The target was a response regulatory domain-containing protein from Chitinophagaceae: MVTPDKIRKKILLAEDDPDDRGFFFQFLNNRADLVLLPPVENGEEVFEYLAKAHNGTFPDLIILDQNMPKCNGLQTLTILKNNIQYKKIPVFMYSTYTDDYLVKKSMQLGARSVLEKPFSPEGYHKMINEMLELI

The starting antibody Fv, with heavy (HC) and light (LC) chains each numbered sequentially, was: VH: QVQLVESGGGVVQPGRSLRLSCAASGFTVSDYAMHWVRQAPGKGLEWVALILVVEDQKYYADSVKGRFTISRDNSKNTVYLQVNTLRAEDTALYYCARLPLGFPVRNEEDDDYWGQGTLVTVSS VL: QSVLTQPPSVSAAPGQMVTISCSGSSSNSGLLGLSWYQHLPGTAPKLLIYDASRRASGIPDRFSGSKSGTSVTLGITGLQTGDEADYYCGTLIVEDLEWVFGGGTKLTVL

Structure prediction before any mutation:
């Protein structure tokens, strides 16, 4: 698909584990079709980021780890989808363990999809490609 | 303009039930989180219930869990509070409100909106 | 267990400044943006400040809010007799996704 002017998709990752944040950026920073926004570490920081964002830094999609301190993924998703300014942002949940409860609850709350955290560079690219197809 | 009008209050005996209604105009009730808040005589504000945009997401204060049910009828643009097994301490003026969620937003177009309240008196 | 703690009352003379604190417990998880409400007797409450420091539409700039740690403060400068009211902080408690109000602070303008 040809998009005008090489519009890059801006991704906001919420992830408290520094190794997982590191892998995300290490494996994806060479993608010409992405802008990897500075990551945040919990749901409260997602809201702080969004409040300060302008058009050049507003995310095209948000990826939430479920297991985060202060404001976890499901709590963050709930709040995002109940705000008229944010409810249209595609939100993806990703987790080390994606049981049926997490999947059902996330989809019920308005997540675009729920994915398992990858273990390889190829897995990260596959995950992102799947997310991009769903927005 | 945005308006919220509560109704359904009254004087009832302990153990009885009422259904409070909140008719909304000027906005679509299913697009916003909606709250019930009450104030007992001589007391402060007490949050009672919240219904989120996703209808299966409902939250209640501990004081009313299991006795009160919040709901929404989108065809009537109305929010309800079913108040069951009423106790003397449930005597209060009950407000319906559309409140901001209280977290940072980029630009707000919108303030809080409150009705004038409907009085529930539980008296034996 | 108290989630939001406010002083029960504050007072100051017309033209003076007053601050009202609202403190969350450090044992609670995060507090998402905190709001301040003015409640005049016989009327519905009115939003003053949301997200700890942002003024609601039509609220004069003599009302301000600030946040430090788990504590949030409402400031009112240039006090007027019309500012006599009850003031409530309110917030969504993230852990339970429940809304709460503080106990309220009665402001008297002497």
């Amino acid at each position: 698909m040809v998009t005008p002017d090489k519009i890059r998709k801006k991704i906001l990752l919420a992830e408290d584990d520094p190794d997982d944040r590191g892998f995300f950026f290490q494996f994806l920073n060479n993608r010409a079709d992405l802008v990897l926004l500075p990551p945040v570490e919990n749901g409260e920081e997602v809201f702080e980021y969004l409040a300060k964002a302008h058009n050049g830094t507003f995310p095209d999609l948000i990826i939430l780890d479920q297991n985060m301190p202060k404001c976890n993924g499901l709590q963050t998703l709930t709040i995002l989808k109940n705000n008229i300014q944010y409810k249209k942002i595609p939100v993806f949940m990703y987790s080390t363990y994606t049981d049926d409860y997490l999947v059902k609850k996330s989809m019920q709350l308005g997540a675009r999809s729920v994915l398992e955290k990858p273990f390889s560079p190829e897995g990260y690219h596959k995950m992102i490609n799947e997310m991009l197809e769903l927005i | 303009q945005v308006q919220l009008v509560e109704s359904g209050g009254g004087v009832v005996q302990p153990g009885r039930s009422l259904r409070l209604s909140c008719a909304a105009s000027g906005f679509t009730v299913s697009d916003y989180a909606m709250h019930w808040v009450r104030q007992a005589p001589g007391k402060g504000l007490e949050w009672v219930a919240l219904i989120l945009v996703v209808e299966d997401q409902k939250y209640y204060a501990d004081s009313v869990k299991g006795r009160f049910t919040i709901s929404r009828d989108n065809s009537k643009n109305t929010v309800y509070l079913q108040v069951n097994t009423l106790r003397a301490e449930d005597t209060a003026l009950y407000y319906c409100a559309r409140l901001p969620l209280g977290f940072p937003v980029r630009n707000e177009e919108d303030d809080d909106y409150w009705g004038q309240g409907t009085l529930v008196t539980v008296s034996s | 267990q108290s989630v939001l703690t406010q002083p029960p009352s504050v007072s100051a003379a017309p033209g003076q400044m007053v601050t009202i604190s609202c403190s969350g417990s450090s044992s609670n998880s995060g507090l998402l943006g905190l709001s301040w409400y003015q409640h005049l007797p016989g009327t519905a409450p009115k939003l003053l400040i949301y997200d700890a420091s942002r003024r609601a539409s039509g609220i004069p700039d003599r009302f301000s809010g600030s946040k430090s740690g788990t504590s949030v403060t409402l400031g009112i400068t240039g006090l007027q007799t019309g500012d006599e009211a009850d003031y409530y902080c309110g917030t969504l408690i993230v852990e339970d996704l429940e809304w709460v109000f503080g106990g309220g602070t009665k402001l008297t303008v002497l």

All structures, and all judgments of whether a mutation helped, harmed or left binding unchanged, were computed rather than measured.

The first variant had glycine in place of HC Phe103, a CDR-H3 residue whose ring lay against target Phe47 and Ile79. Predicted binding was essentially unchanged, and the starting design remained the running best. Glycine only grazed Phe47, while LC Lys67 gained a salt bridge to target Glu44, which may have offset the lost hydrophobic contact.

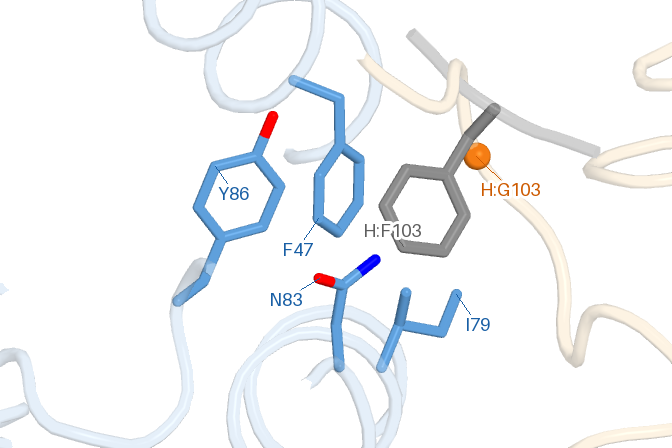
Glycine (orange) in place of HC Phe103 (gray), with target Phe47, Ile79, Asn83 and Tyr86 in blue. Throughout, dashed lines are the polar contacts of just the one model drawn; the text counts only contacts that most of the models share.

Two CDR-H3 mutations came next: glycine in place of HC Pro104, which skimmed target Phe47, Glu48, Ala51 and Tyr86, and asparagine in place of HC Asp110, which had no consistent partner. The pair was predicted to improve binding and became the running best. Asn110 rested against target Ile84 and Gln85 and hydrogen-bonded to the latter, HC Val105 gained a backbone hydrogen bond to Gln85, and Gly104 lay lightly beside Gln85 and Tyr86. A more flexible backbone and an amide able to donate hydrogen bonds may both have suited this target loop, but their effects were not separated.

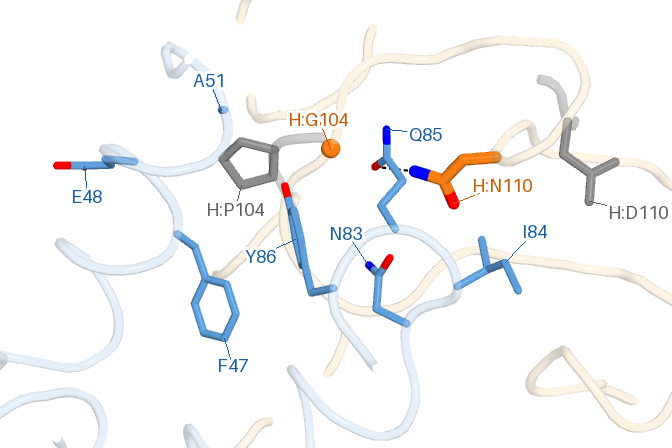
Glycine in place of HC Pro104 and asparagine in place of HC Asp110, with target residues including Ile84, Gln85 and Tyr86.

Isoleucine in place of HC Leu52, which sat against target Asn82 from CDR-H2, was combined with methionine in place of HC Asn107, a CDR-H3 residue that grazed target Gln85. By the model, this variant was far less likely to bind. It could not be placed reliably on the target, so no contacts were available to explain the result.

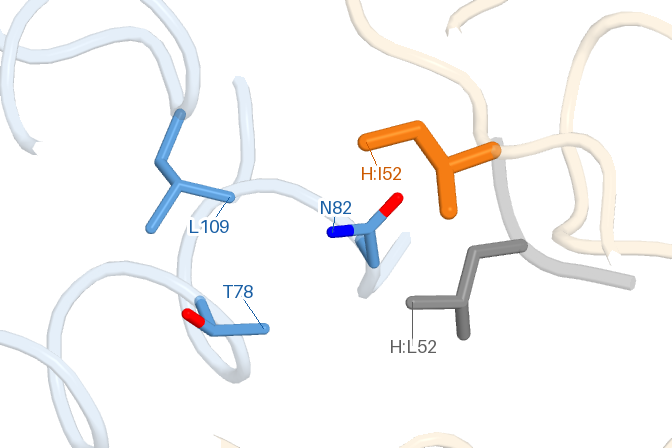
Isoleucine in place of HC Leu52, with target Thr78, Asn82 and Leu109.

Another variant had valine in place of HC Gln57, in light contact with target Gln108 and Leu109 from CDR-H2, and aspartate back in place of HC Asn110, the partner of target Ile84 and Gln85. The mutations were predicted to impair binding severely. Val57 and Asp110 only brushed Leu109 and Ile84, respectively, and the hydrogen bond from position 110 to Gln85 disappeared. Target Asn82 gained contact with HC Leu101 but lost it with HC Val54. The result was consistent with a preference for the amide at 110, although valine may have contributed.

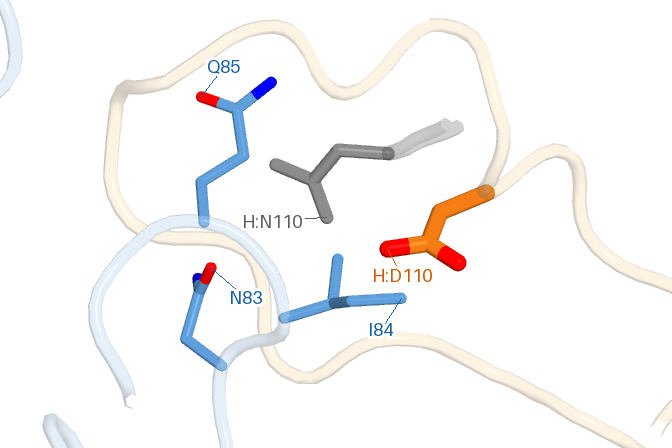
Aspartate in place of HC Asn110, with target Asn83, Ile84 and Gln85.

Asparagine in place of HC Gln57, again the loose neighbor of target Gln108 and Leu109, was then paired with phenylalanine in place of LC Leu97, which met target Thr78 from CDR-L3. The variant was about as likely to bind as the running best, by the model, and was not kept. Phe97 reached target Ile79 as well as Thr78, while Asn57 only skimmed Leu109. Either both mutations mattered little or their effects canceled.

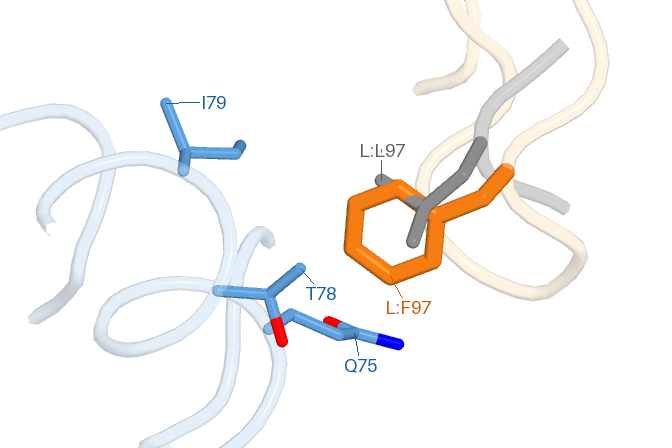
Phenylalanine in place of LC Leu97, with target Gln75, Thr78 and Ile79.

In CDR-H1, valine was tried in place of HC Tyr32, which leaned on target Ile84. This single mutation was predicted to impair binding greatly. Valine made no lasting contact with the target, suggesting that a short, branched side chain was a poor substitute for the broad ring beside Ile84.

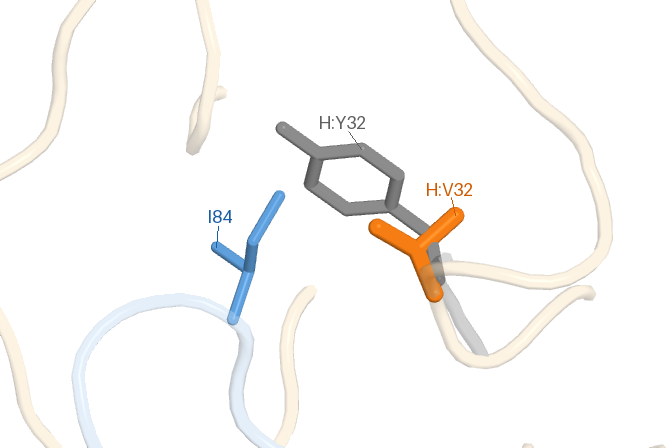
Valine in place of HC Tyr32, with target Ile84.

Phenylalanine in place of LC Leu97, the neighbor of target Thr78, was next tested alone. It was predicted to improve binding and was carried forward. The ring spanned target Gln75, Thr78 and Ile79, probably covering this helix face more fully than leucine had. By inference, asparagine at HC position 57 had masked the benefit in the earlier pair.

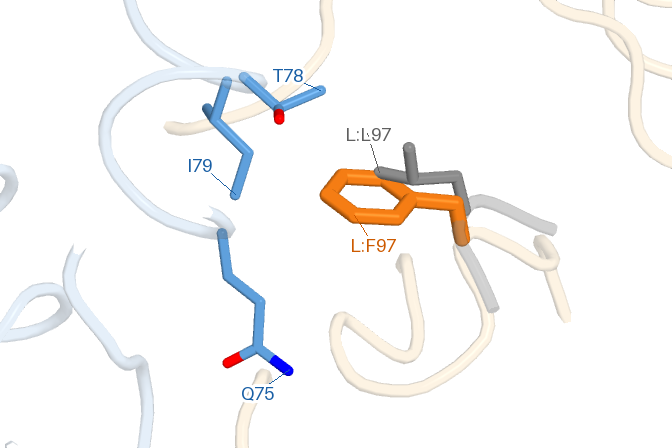
Phenylalanine in place of LC Leu97 as a single mutation, with target Gln75, Thr78 and Ile79.

The new running best received tyrosine in place of HC Gly104, which grazed target Gln85 and Tyr86, and phenylalanine in place of LC Leu32, a CDR-L1 residue then only marginally touching target Glu44 and Glu48. The model found this variant less likely to bind. Phe32 settled against Glu44, but Tyr104 made only glancing contacts, and HC Asn110 lost its hold on target Ile84 and Gln85, including the hydrogen bond. Bulk at 104 may have disturbed CDR-H3.

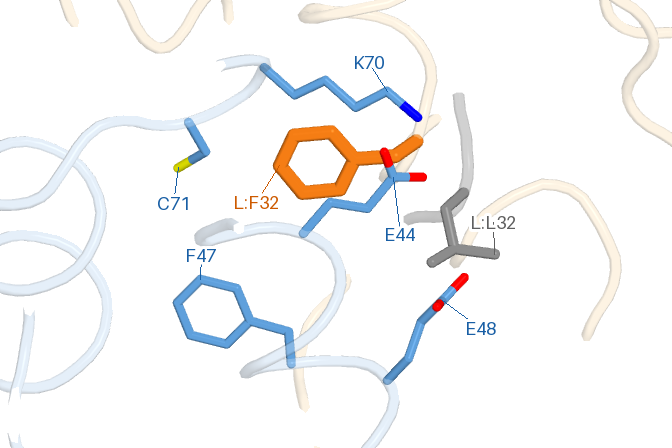
Phenylalanine in place of LC Leu32, with target residues including Glu44, Phe47 and Glu48.

Tyrosine in place of HC Gly104, beside target Gln85 and Tyr86, was also paired with threonine in place of HC Val53, a CDR-H2 residue with a backbone hydrogen bond to target Asn82. Together they were predicted to impair binding. Thr53 kept that bond and added another to Asn82, and LC Leu32 gained contact with target Phe47. However, Tyr104 found no stable partner, and HC Glu109 and Asn110 lost their packing against target Ile84. Both Tyr104 variants thus loosened contacts farther along CDR-H3, which suggested an effect on loop shape.

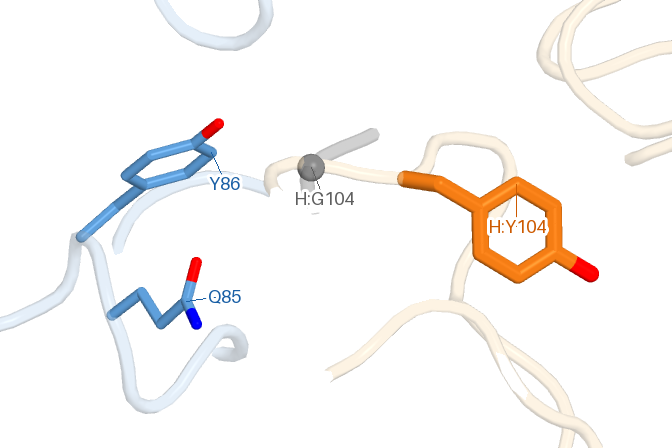
Tyrosine in place of HC Gly104, with target Gln85 and Tyr86.

The next variant had isoleucine in place of HC Ala33, which just reached target Asn82 from CDR-H1, and methionine in place of HC Glu109, which lay against target Ile84. It was much less likely to bind, by the model. Ile33 pressed against Asn82, as did HC Val53, and Met109 covered target Asn83 and Ile84. Yet the antibody moved on the target, losing the contacts of HC Tyr32 with Ile84 and HC Val54 with Asn82, and the backbone bond of HC Val105 to target Gln85. Closer local packing apparently came at the expense of the wider fit.

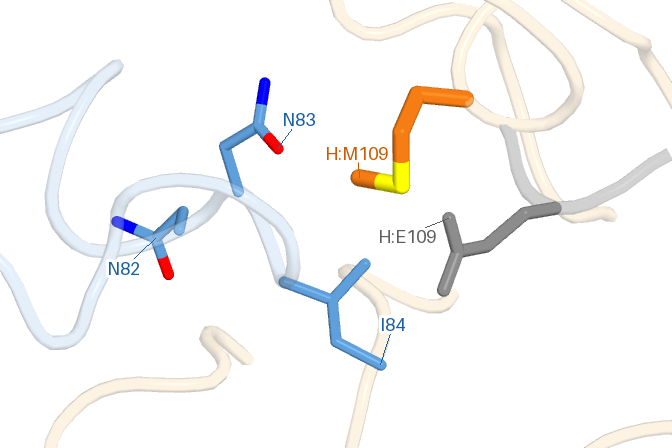
Methionine in place of HC Glu109, with target Asn82, Asn83 and Ile84 and the previous binder superimposed on the new pose.

Serine in place of LC Asp51, which brushed target Ala51 from CDR-L2, accompanied lysine in place of LC Leu92, which met target Ile79 from CDR-L3. A large impairment of binding was predicted. Ser51 had no persistent contact, Lys92 still lay against Ile79, and HC Glu109 and Asn110 lost their packing with target Ile84. A charge beside hydrophobic Ile79 was plausibly costly, though it was not tested alone.

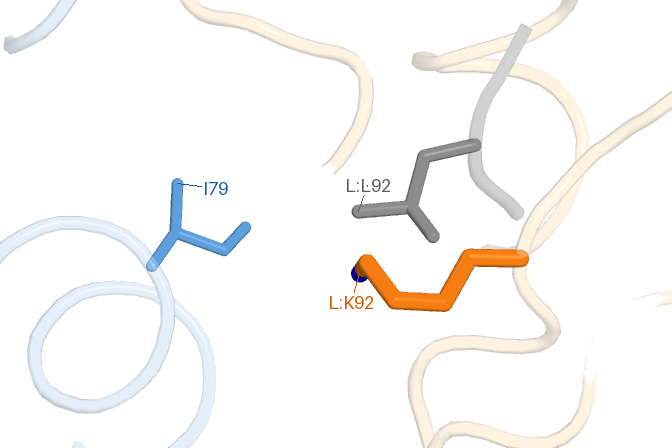
Lysine in place of LC Leu92, with target Ile79.

Valine in place of HC Tyr32, the partner of target Ile84, was revisited with isoleucine in place of LC Val94, a CDR-L3 residue then resting on target Cys71. The model rated the variant far less likely to bind. Val32 did reach Ile84 this time, and Ile94 spread across target Cys71, Gln75 and Ile79. These contacts did not explain the outcome, but the earlier single mutation pointed to the missing tyrosine.

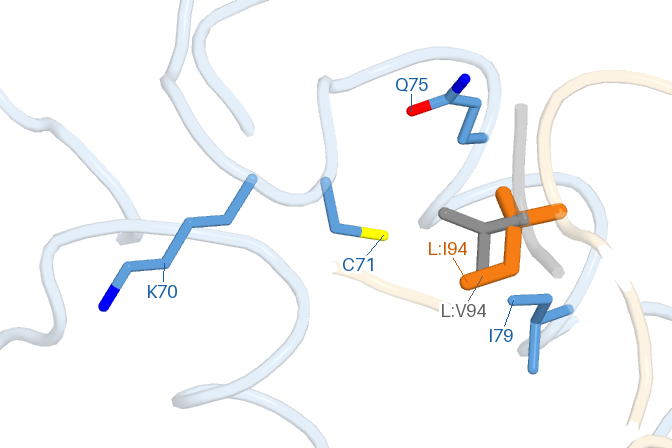
Isoleucine in place of LC Val94, with target Lys70, Cys71, Gln75 and Ile79.

Valine in place of HC Ala33, which grazed target Asn82, was combined with aspartate in place of HC Gln57, then lightly touching target Lys105 and Leu109. These mutations were predicted to improve binding, and both entered the running best. Val33 stayed in only slight contact with Asn82, whereas Asp57 formed a salt bridge with Lys105. That charge pairing, unavailable to glutamine, valine or asparagine, was the likeliest explanation, although a contribution from Val33 could not be excluded.

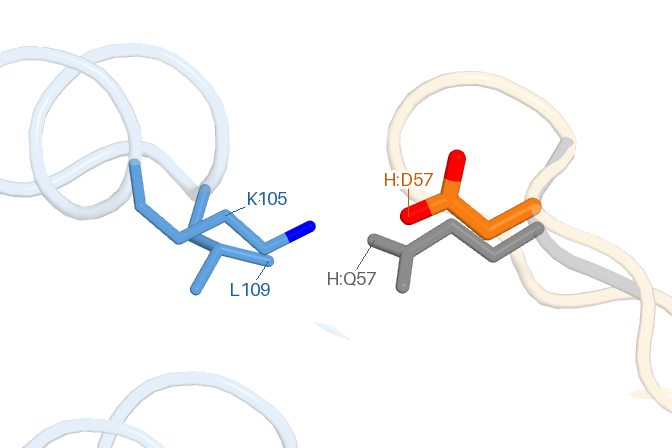
Aspartate in place of HC Gln57, with target Lys105 and Leu109.

Next came phenylalanine in place of HC Glu109, which contacted target Ile84, and tyrosine in place of LC Phe97, which covered target Gln75, Thr78 and Ile79. Binding became much less likely, by the model. Tyr97 hydrogen-bonded to Thr78 and stayed against Gln75 but gave up Ile79. Phe109 only skimmed Ile84, and HC Asn110 also lost its packing there. The new polar bond probably could not compensate for poorer coverage of these isoleucines.

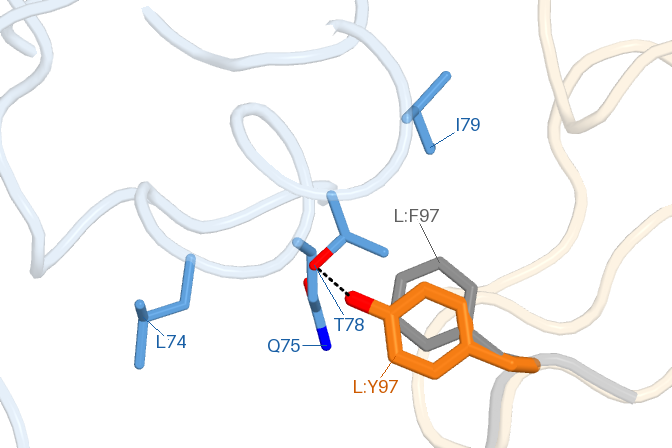
Tyrosine in place of LC Phe97, with target Leu74, Gln75, Thr78 and Ile79.

Tryptophan in place of HC Val53, which held target Asn82 through packing and a backbone hydrogen bond, was tried with aspartate in place of HC Asn107, which brushed target Gln85. The pair was predicted to impair binding sharply. Trp53 lay across target Thr78, Lys81, Asn82 and Leu109 but lacked the backbone bond, and Asp107 only grazed target Ile84. The large ring may have held CDR-H2 out of hydrogen-bonding position, though the added charge could also have mattered.

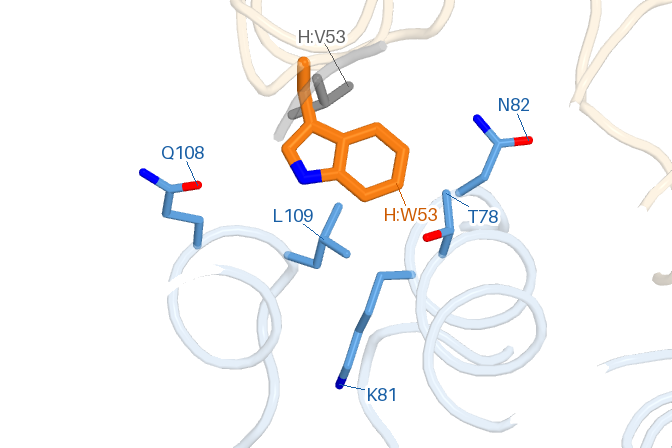
Tryptophan in place of HC Val53, with target Thr78, Lys81, Asn82 and Leu109 and the previous binder superimposed on the new pose.

Serine in place of HC Asn107, at the edge of target Gln85, was paired with glutamine in place of LC Val94, now lying against target Gln75. According to the model, this variant was far less likely to bind. Ser107 kept a faint contact with Gln85, while Gln94 exchanged the packing on Gln75 for a hydrogen bond to the backbone of target Lys70. That may have been a poor trade, or Asn107 may have supported the shape of CDR-H3.

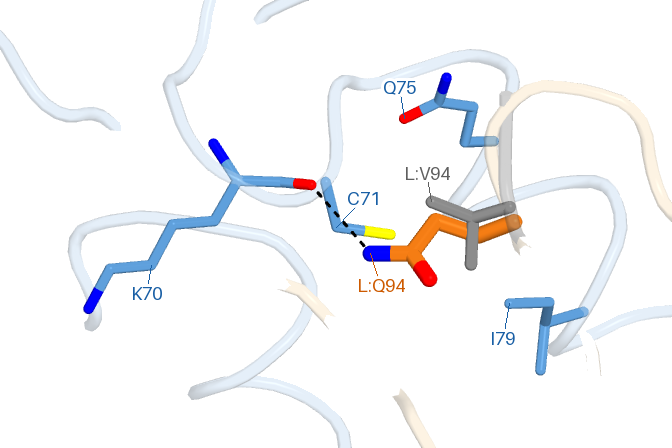
Glutamine in place of LC Val94, with target Lys70, Cys71, Gln75 and Ile79.

Lysine in place of HC Gly104, which by then made a backbone hydrogen bond to target Tyr86, was combined with asparagine in place of LC Phe97, the ring over target Gln75, Thr78 and Ile79. The mutations were predicted to impair binding heavily. Both new residues made only glancing contacts, and the antibody changed position. HC Phe103 gained contact with Ile79, but the bond to Tyr86 was lost, along with the links from HC Asp57, Val105 and Glu109 to target Lys105, Gln85 and Ile84, respectively. Removing the ring while enlarging residue 104 probably unsettled both chains.

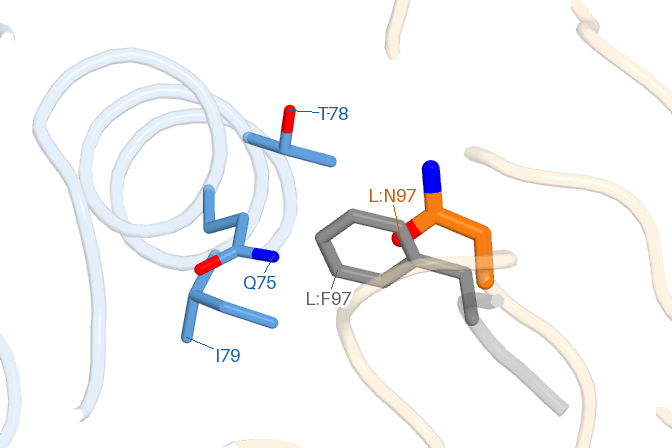
Asparagine in place of LC Phe97, with target Gln75, Thr78 and Ile79.

The best design overall had valine in place of HC Ala33, aspartate in place of HC Gln57, glycine in place of HC Pro104, asparagine in place of HC Asp110 and phenylalanine in place of LC Leu97. By the model, it was far more likely to bind than the starting design, and its interface was predicted with confidence.

Its sequence was: VH: QVQLVESGGGVVQPGRSLRLSCAASGFTVSDYVMHWVRQAPGKGLEWVALILVVEDDKYYADSVKGRFTISRDNSKNTVYLQVNTLRAEDTALYYCARLPLGFGVRNEENDDYWGQGTLVTVSS VL: QSVLTQPPSVSAAPGQMVTISCSGSSSNSGLLGLSWYQHLPGTAPKLLIYDASRRASGIPDRFSGSKSGTSVTLGITGLQTGDEADYYCGTLIVEDFEWVFGGGTKLTVL

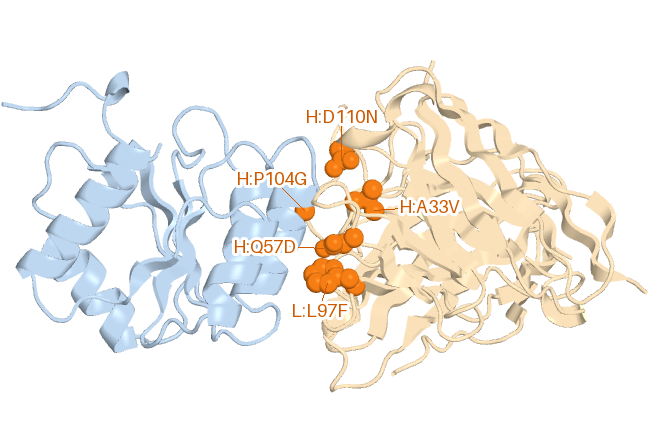
The final complex, with the target in pale blue, the binder in pale orange and side chains that differ from the start as orange spheres.

Overall, the predictions favored a binder that held target residues Asn82 to Lys87 through hydrogen bonds and close packing. HC Val53, Val54, Leu101, Gly104 and Val105 made backbone hydrogen bonds there, the neutral amide of HC Asn110 bonded to Asn83 and Gln85, and HC Glu109 and the aromatic HC Tyr32 lay against Ile84. On the adjacent target helix, the favored residue at LC position 97 was a nonpolar ring covering Gln75, Thr78 and Ile79. Complementary charges completed the interface, pairing HC Asp31, HC Asp57 and LC Lys67 with target Lys87, Lys105 and Glu44, respectively.

The predictions disfavored valine in place of HC Tyr32. On the weaker evidence of paired mutations, they also disfavored bulk at HC 53 or 104, replacement of HC Leu52, Asn107 or Glu109, a charge at LC 92, and polar side chains at LC 94 or 97. Added contact at one position was generally not favored when it cost the established hydrogen bonds or the packing around target Ile84.